# Reshaping a nanobody against a bacterial DUF5615 protein

The surface this nanobody covers is built mostly from two helices of a bacterial DUF5615 domain-containing protein. One displays arginine, histidine and tyrosine side chains, while the other offers a largely nonpolar strip of alanine, valine and methionine. The structures here are models, and every effect on binding is computed from them, not measured.

Target: MQFIVDESSGRAVVHYLRTAGHEVLAVAEAMPEANDRDILARAMSEGRILITNDKDFGELVFRSGQGHHGVVLLRLHAESPANRVRVLMGVLQRYADRLAGHFTVATEGGVRIRPTR

Starting nanobody: EVQLAESGGGLVEPGGSLRLSCAASGRLSDMDMVGWGRQAPGKQRELVATIIDGDDKLYVDSVKGRFTISRDNAKNTVYLQMNSLKPEDTAVYYCNANQDRPGKPGKTSWGQGTQVTVSS

Folding the sequences together gives this model.
């Protein structure tokens, strides 16, 4: 799968996805001064699923109604790199084929997947 | 950039055990993540086990309870103890490490891999 990972998600998420054999564009590496609109535009143009831990960015995408190739918002109570990877790994193990074109919210307690309109 | 060298792979019967070792040229205590991935023929590479921030251990569900990751900072080595091996564990196992360095965002280093074959 192809992902774009914003800076809020951290290096551990990028490393996990690459270890799992996914192609990852890390914003911190490739787009260090990009704003949220630039990141979303890059995800759309390249068909990448966006991974973000930024609630404000995730809400902007959801409320804007703009098309996207999929968004995974990590809304965690425990903000550790290990916990981000643990939750994302659970999402990919259970729901990988449902992420494209959907807005997904993942917490320690569950995953909610909504289709893009 | 750290250089990584795996050893300890081999042929083993189902139910057997192997211990993989990964020697590093750089200091493993400086790594944000160290761990093991694997790739079976015709399949995507997958994470097996990782140590995050020096202390937190994560395992893929298929190996949880059977595999144990550990590290010895004095020997600059990370280990993967593999017990109760199954034919589906057959793969090339790769050591990996990630470090954020000045002027260069986090970069993953990979070893050359060591073959593990589980066959009756």

Numbering runs sequentially along each chain, without an antibody numbering scheme. Every mutation is in the nanobody, and each variant is built on and compared with the template, meaning the best design so far.

## CDR2 and the helix around target A82

D56N swaps an aspartate in CDR2, which rests against target A82, for its neutral counterpart. Computed binding goes up, and this variant becomes the template. N56 touches the same alanine, so the contacts don't explain the gain, though a neutral amide may be easier to place beside a nonpolar residue than a charge is.

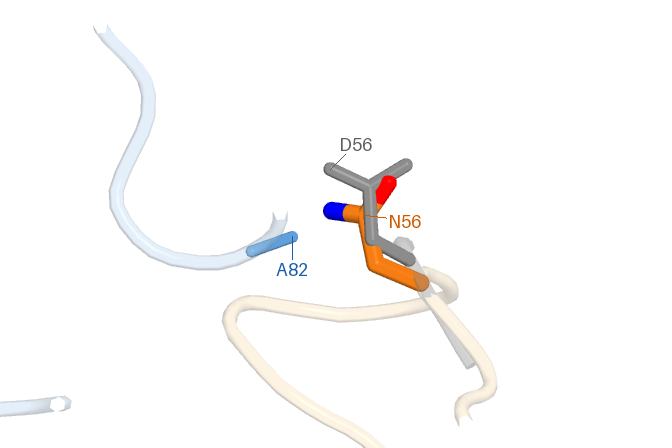
D56N beside target A82, with the old side chain in gray, the new one in orange and the target in blue. Each close-up shows one of several predicted models, with close polar atoms joined by dashes; some don't hold up in repeat predictions, and the text doesn't count them.

N56Y and L58M change both that contact with A82 and a CDR2 leucine lying across target V85, R86 and M89. Predicted affinity falls sharply, and the model finds no reliable way to seat the nanobody. Tyrosine may be too bulky, or methionine may fit the strip less snugly, but the pair doesn't separate these possibilities.

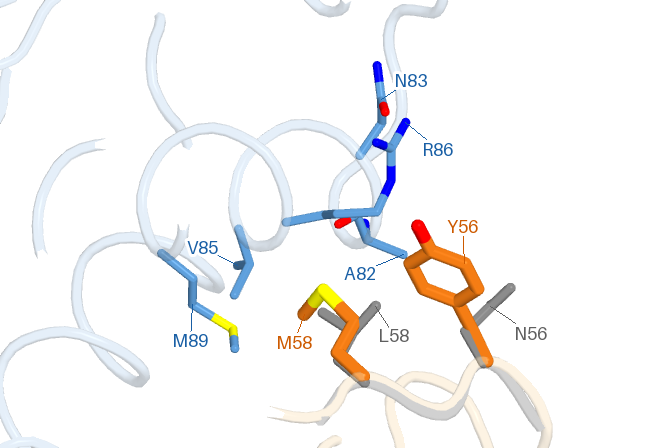
N56Y and L58M laid onto the template's pose, near target A82, V85, R86 and M89.

M33F and N56F bring in two aromatic rings. In the template, M33 of CDR1 leans on target H15 and Y16, while N56 meets A82. This variant is predicted to bind much worse, with no dependable binding geometry. Crowding at either site is plausible.

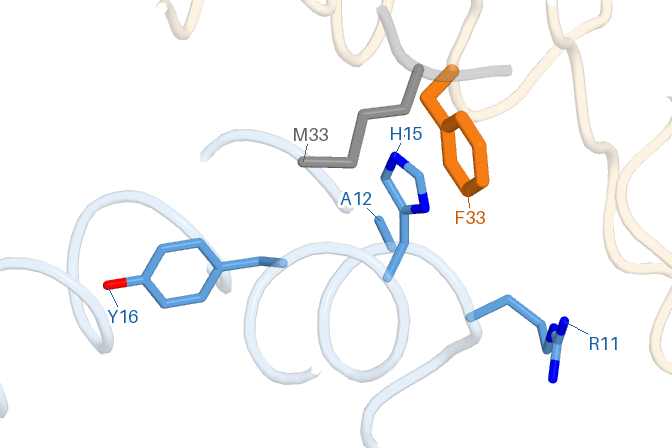
M33F near target R11, A12, H15 and Y16.

I52F and L58I alter two hydrophobic CDR2 residues, the first touching target A82 and V85, the second V85, R86 and M89. Computed binding goes far down, and the placement becomes uncertain. Both replacements are still hydrophobic, which suggests that shape matters here as well as greasiness.

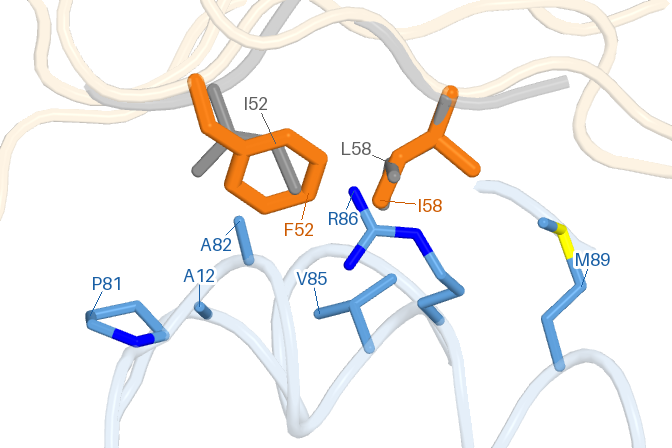
I52F and L58I among target A12, P81, A82, V85, R86 and M89.

## Where CDR2 and CDR3 meet the two helices

N56M replaces the asparagine on target A82, and N96S shortens a CDR3 residue that only grazes target T19. The pair is much less likely to bind, by the model, which settles on no clear complex. All three larger hydrophobic residues tried at 56 have now accompanied steep losses, though always alongside another mutation.

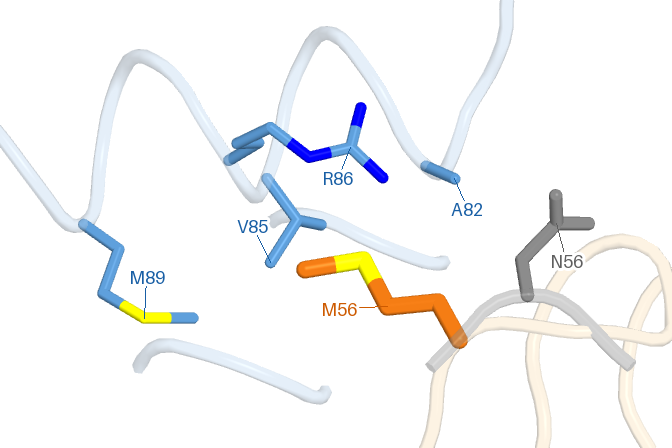
N56M near target A82, V85, R86 and M89.

I52A trims the side chain that covers target A82 and V85, while P105G removes a CDR3 proline resting on target E29. Predicted binding is greatly reduced, and no trustworthy arrangement emerges. Alanine could leave a gap and glycine could loosen the loop, and either might be enough.

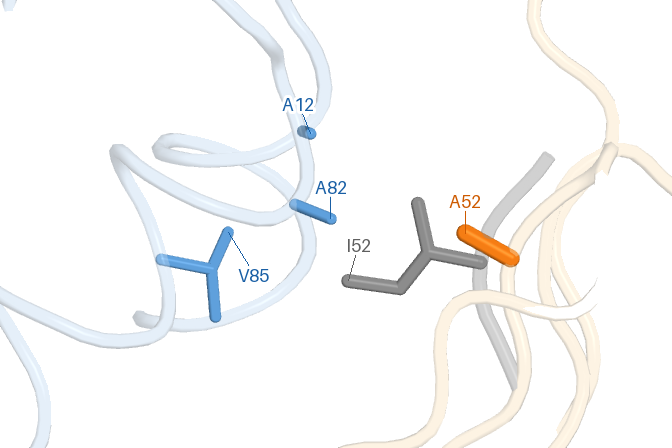
I52A laid onto the template's pose, near target A12, A82 and V85.

N96R, on its own, puts a long, positive side chain where asparagine brushes target T19. Predicted affinity drops steeply, leaving no convincing docked structure. Arginine may lack room against this helix, and the nearby target R18 could repel it. A residue with little direct contact is not necessarily free to change.

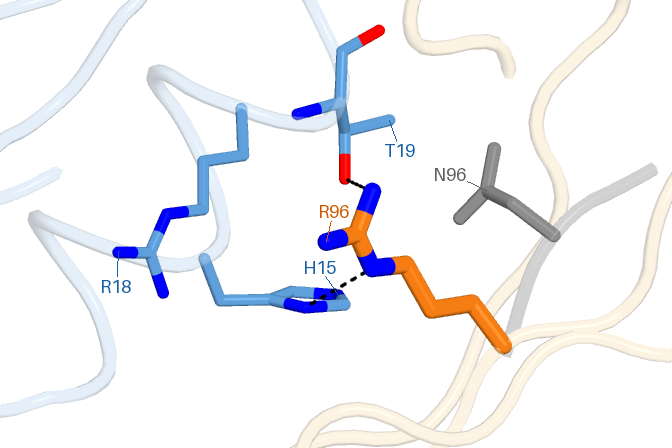
N96R near target H15, R18 and T19.

D53F replaces a CDR2 aspartate at the fringe of target P81, and L58V shortens the leucine over V85, R86 and M89. The variant is predicted to bind worse. F53 reaches target R11, A12 and P81, while V58 keeps R86 and M89 but trades V85 for A82. The nanobody's K64 also ends up near target R86, bringing two positive charges together. That repulsion, or thinner coverage of V85, may outweigh the added packing.

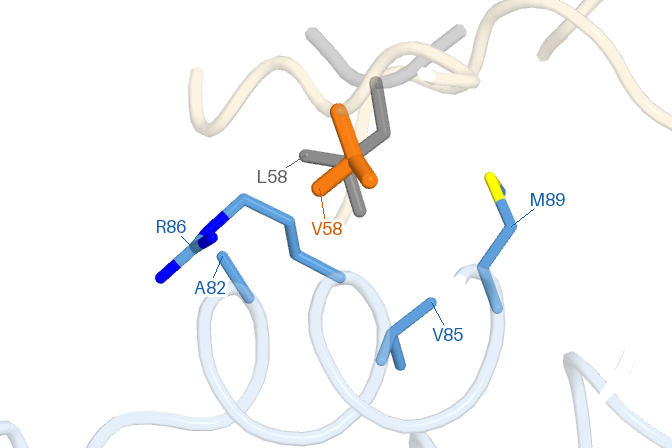
L58V near target A82, V85, R86 and M89.

D53P changes only that aspartate, with its glancing contact to target P81. Computed binding goes down a long way, and the model cannot place the nanobody with confidence. Since the variant carrying F53 still docks, proline's restricted backbone is a likelier cause than the lost charge.

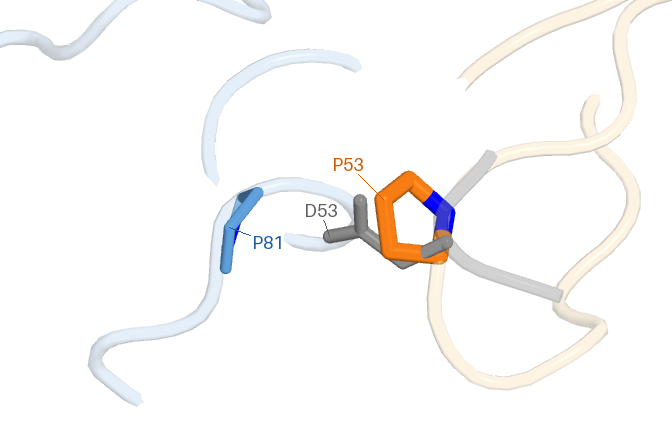
D53P laid onto the template's pose, beside target P81.

## The surface around target R11 and H15

D32F and M33A change neighbors in CDR1. D32 pairs with target R11 in the starting design but has no lasting contact in the current template, and M33 sits against H15 and Y16. Predicted binding is improved, so both mutations carry forward. F32 lies on R11 and A12, and A33 retains H15. Elsewhere, the nanobody's I52 shifts from V85 to A12, and its R101 makes a backbone hydrogen bond with R11. The ring probably benefits from the arginine's long stem and flat tip, and alanine may give it room.

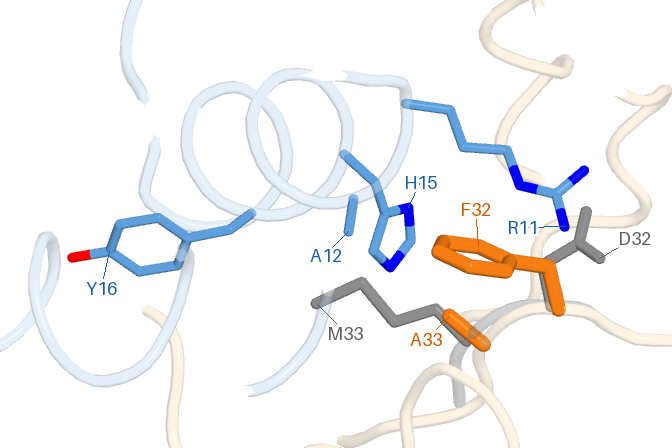
D32F and M33A against target R11, A12, H15 and Y16.

I52V removes a single carbon from the isoleucine, which now touches target A12. Predicted affinity falls a great deal. Valine still reaches A12, but the nanobody's L58 loses R86 and M89, and its framework residue D61 loses a backbone hydrogen bond with target Q93. In this template, the smaller side chain seems to let the nanobody tilt away from that helix.

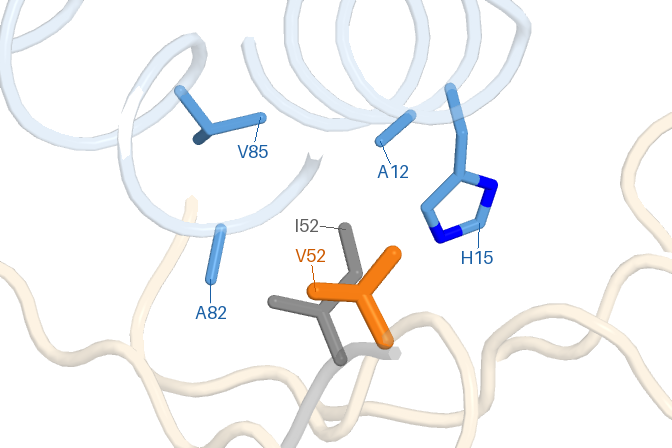
I52V near target A12, H15, A82 and V85.

I52R puts a charge at that same A12 contact, and P105G removes the proline, which in this template touches target R11, V14 and E29. The result is predicted to bind far worse and has no well-defined position on the target. Burying arginine among nonpolar residues should be costly, but P105G appears in both this loss and the earlier one, so it may contribute too.

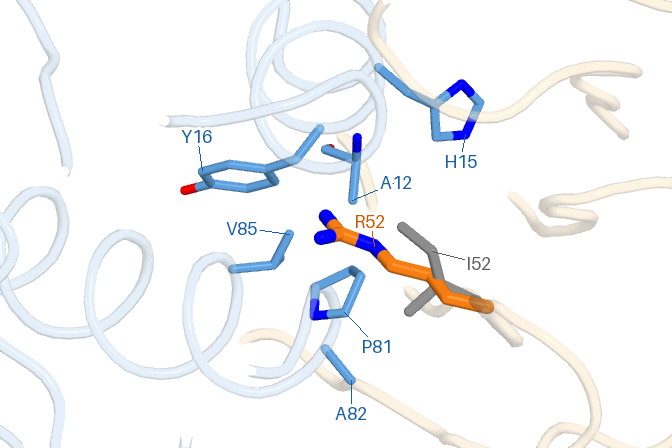
I52R laid onto the template's pose, among target A12, H15, Y16, P81, A82 and V85.

N98G and G106I rework CDR3. N98 packs against target H15 and hydrogen bonds to it, whereas G106 has no consistent partner. Computed binding goes up, making this the new template. G98 hardly reaches H15, but I106 spreads across R11, V14 and H15 and forms a backbone hydrogen bond with E29. The nanobody's D53 also gains a salt bridge to R11, and I52 returns from A12 to V85. Isoleucine's broad packing plausibly repays the lost N98 contact, although glycine may help by making space.

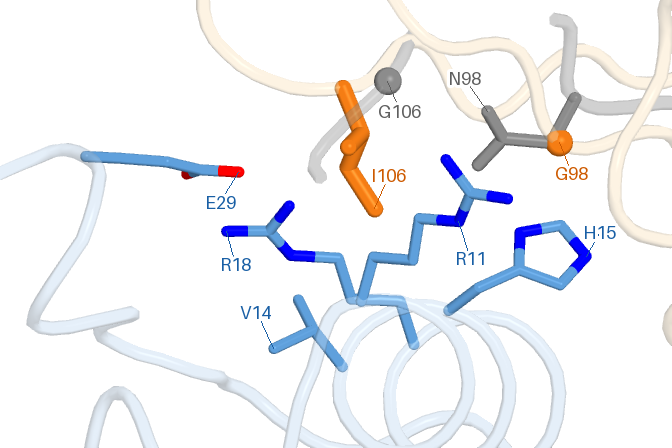
N98G and G106I near target R11, V14, H15, R18 and E29.

F32N exchanges the ring, now covering target R11, A12 and H15, for a small polar group. This variant is far less likely to bind, by the model. N32 finds no stable contact, the salt bridge from D53 to target R11 disappears, and I106 slips off H15. Because this mutation comes alone, it is good evidence that F32 matters, probably by supporting neighboring contacts as well as its own.

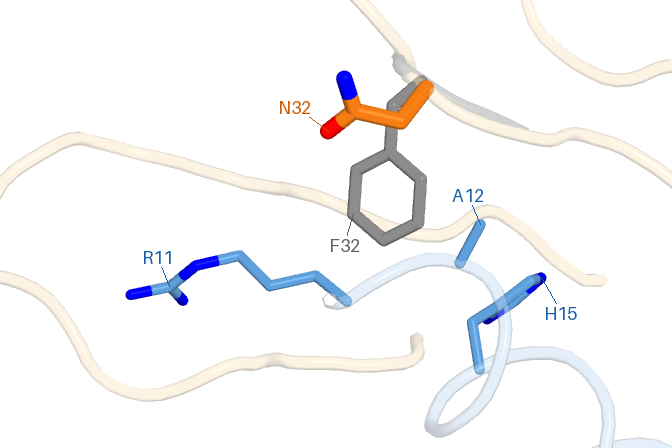
F32N near target R11, A12 and H15.

## The end of CDR3 and the space between the helices

I52V returns on this template, where isoleucine touches target A82 and V85, together with T108I, which replaces a CDR3 threonine that packs on and hydrogen bonds to target H15. Predicted binding is essentially unchanged, and the template stays. V52 keeps only A82, while I108 gives up the hydrogen bond and touches H15, R18 and T19. The earlier cost of valine evidently depends on context, perhaps because CDR3 now holds the nanobody more firmly.

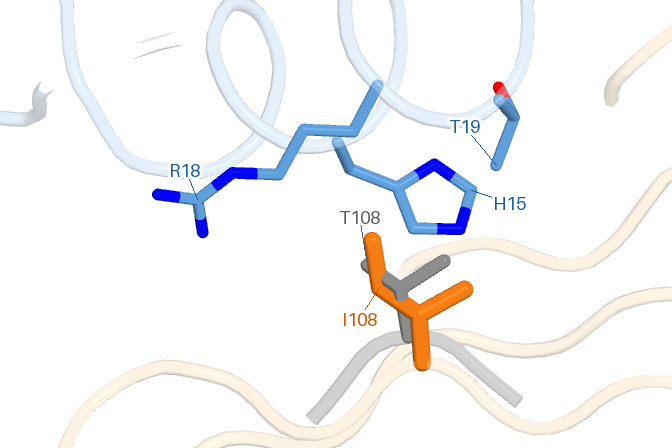
T108I near target H15, R18 and T19.

I52W and N56E enlarge the residue over target A82 and V85 and add a charge to the one beside A82. Predicted binding is reduced. W52 spans A12, H15, P81, A82 and V85, and E56 hydrogen bonds to target S80. However, the nanobody's F32 loses A12, A33 loses H15, and D61 loses its hydrogen bond with Q93. Tryptophan may wedge the surfaces apart, and glutamate restores the charge that D56N removed, so either could be responsible.

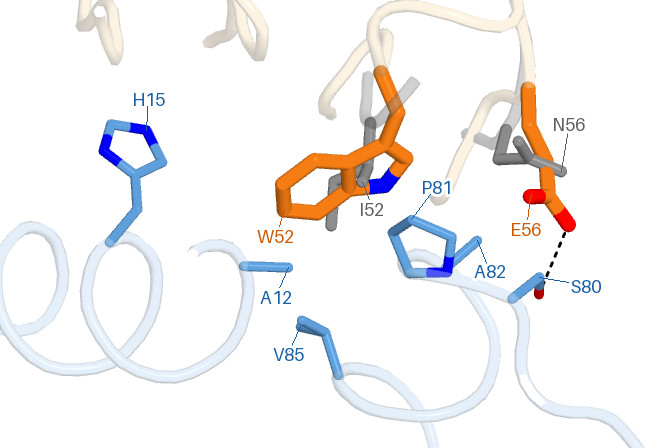
I52W and N56E among target A12, H15, S80, P81, A82 and V85.

T108I alone replaces the threonine that packs on and hydrogen bonds to target H15. Predicted affinity holds about level, and the mutation is not kept. I108 again touches H15, R18 and T19, while F32 loses A12. Wider packing seems roughly to balance the lost contacts. The result also suggests that I108 was not hiding a large penalty from V52.

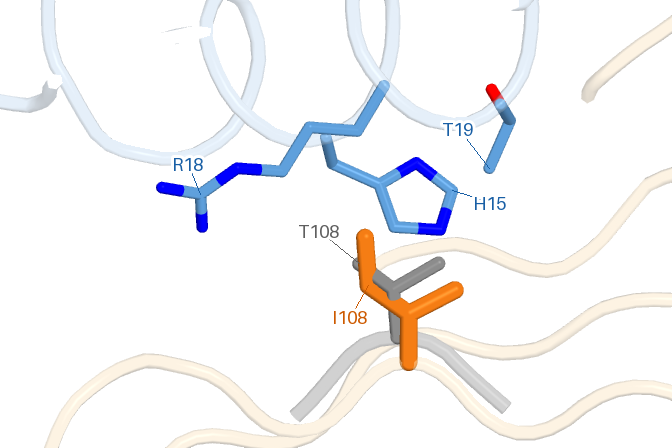
T108I on its own, beside target H15, R18 and T19.

## The whole interface

The best design carries D32F, M33A, D56N, N98G and G106I. It is predicted to bind far better than the starting nanobody, with a confidently modeled interface.

Final nanobody: EVQLAESGGGLVEPGGSLRLSCAASGRLSDMFAVGWGRQAPGKQRELVATIIDGDNKLYVDSVKGRFTISRDNAKNTVYLQMNSLKPEDTAVYYCNAGQDRPGKPIKTSWGQGTQVTVSS

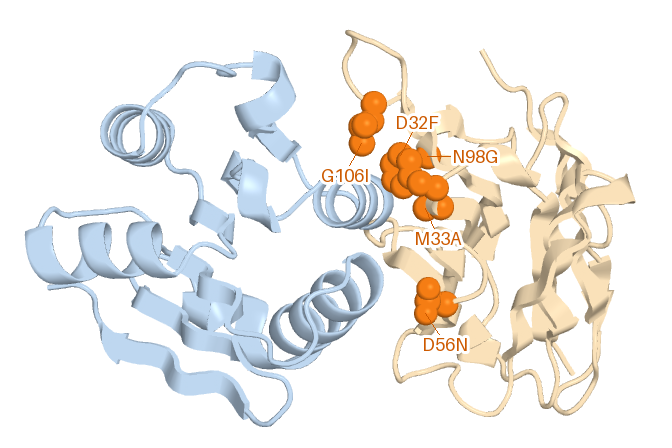
The final complex, with the target in pale blue, the nanobody in pale orange and side chains that differ from the start as orange spheres.

The predictions favor a binder that covers target R11, A12, V14 and H15 with hydrophobic side chains. That means an aromatic ring at nanobody position 32 and isoleucine at 106, here accompanied by small residues at 33 and 98. Aspartates at 53 and 100 complement the charge of R11, P105 rests on E29, and position 108 accepts threonine or isoleucine.

On the other helix, they favor medium-sized aliphatic residues, I52 and L58, over target A82, V85, R86 and M89, with a small neutral amide at 56. The framework extends the modeled interface, with L47 on target Y16 and M89, W110 on T19, and D61 on Q93 and R94.

The clearest things to avoid are asparagine at 32, proline at 53 and arginine at 96. Valine at 52 is risky depending on its surroundings. Large or charged residues at 52 and 56, replacements for L58 and glycine at 105 also look unfavorable, though that evidence comes mostly from paired mutations.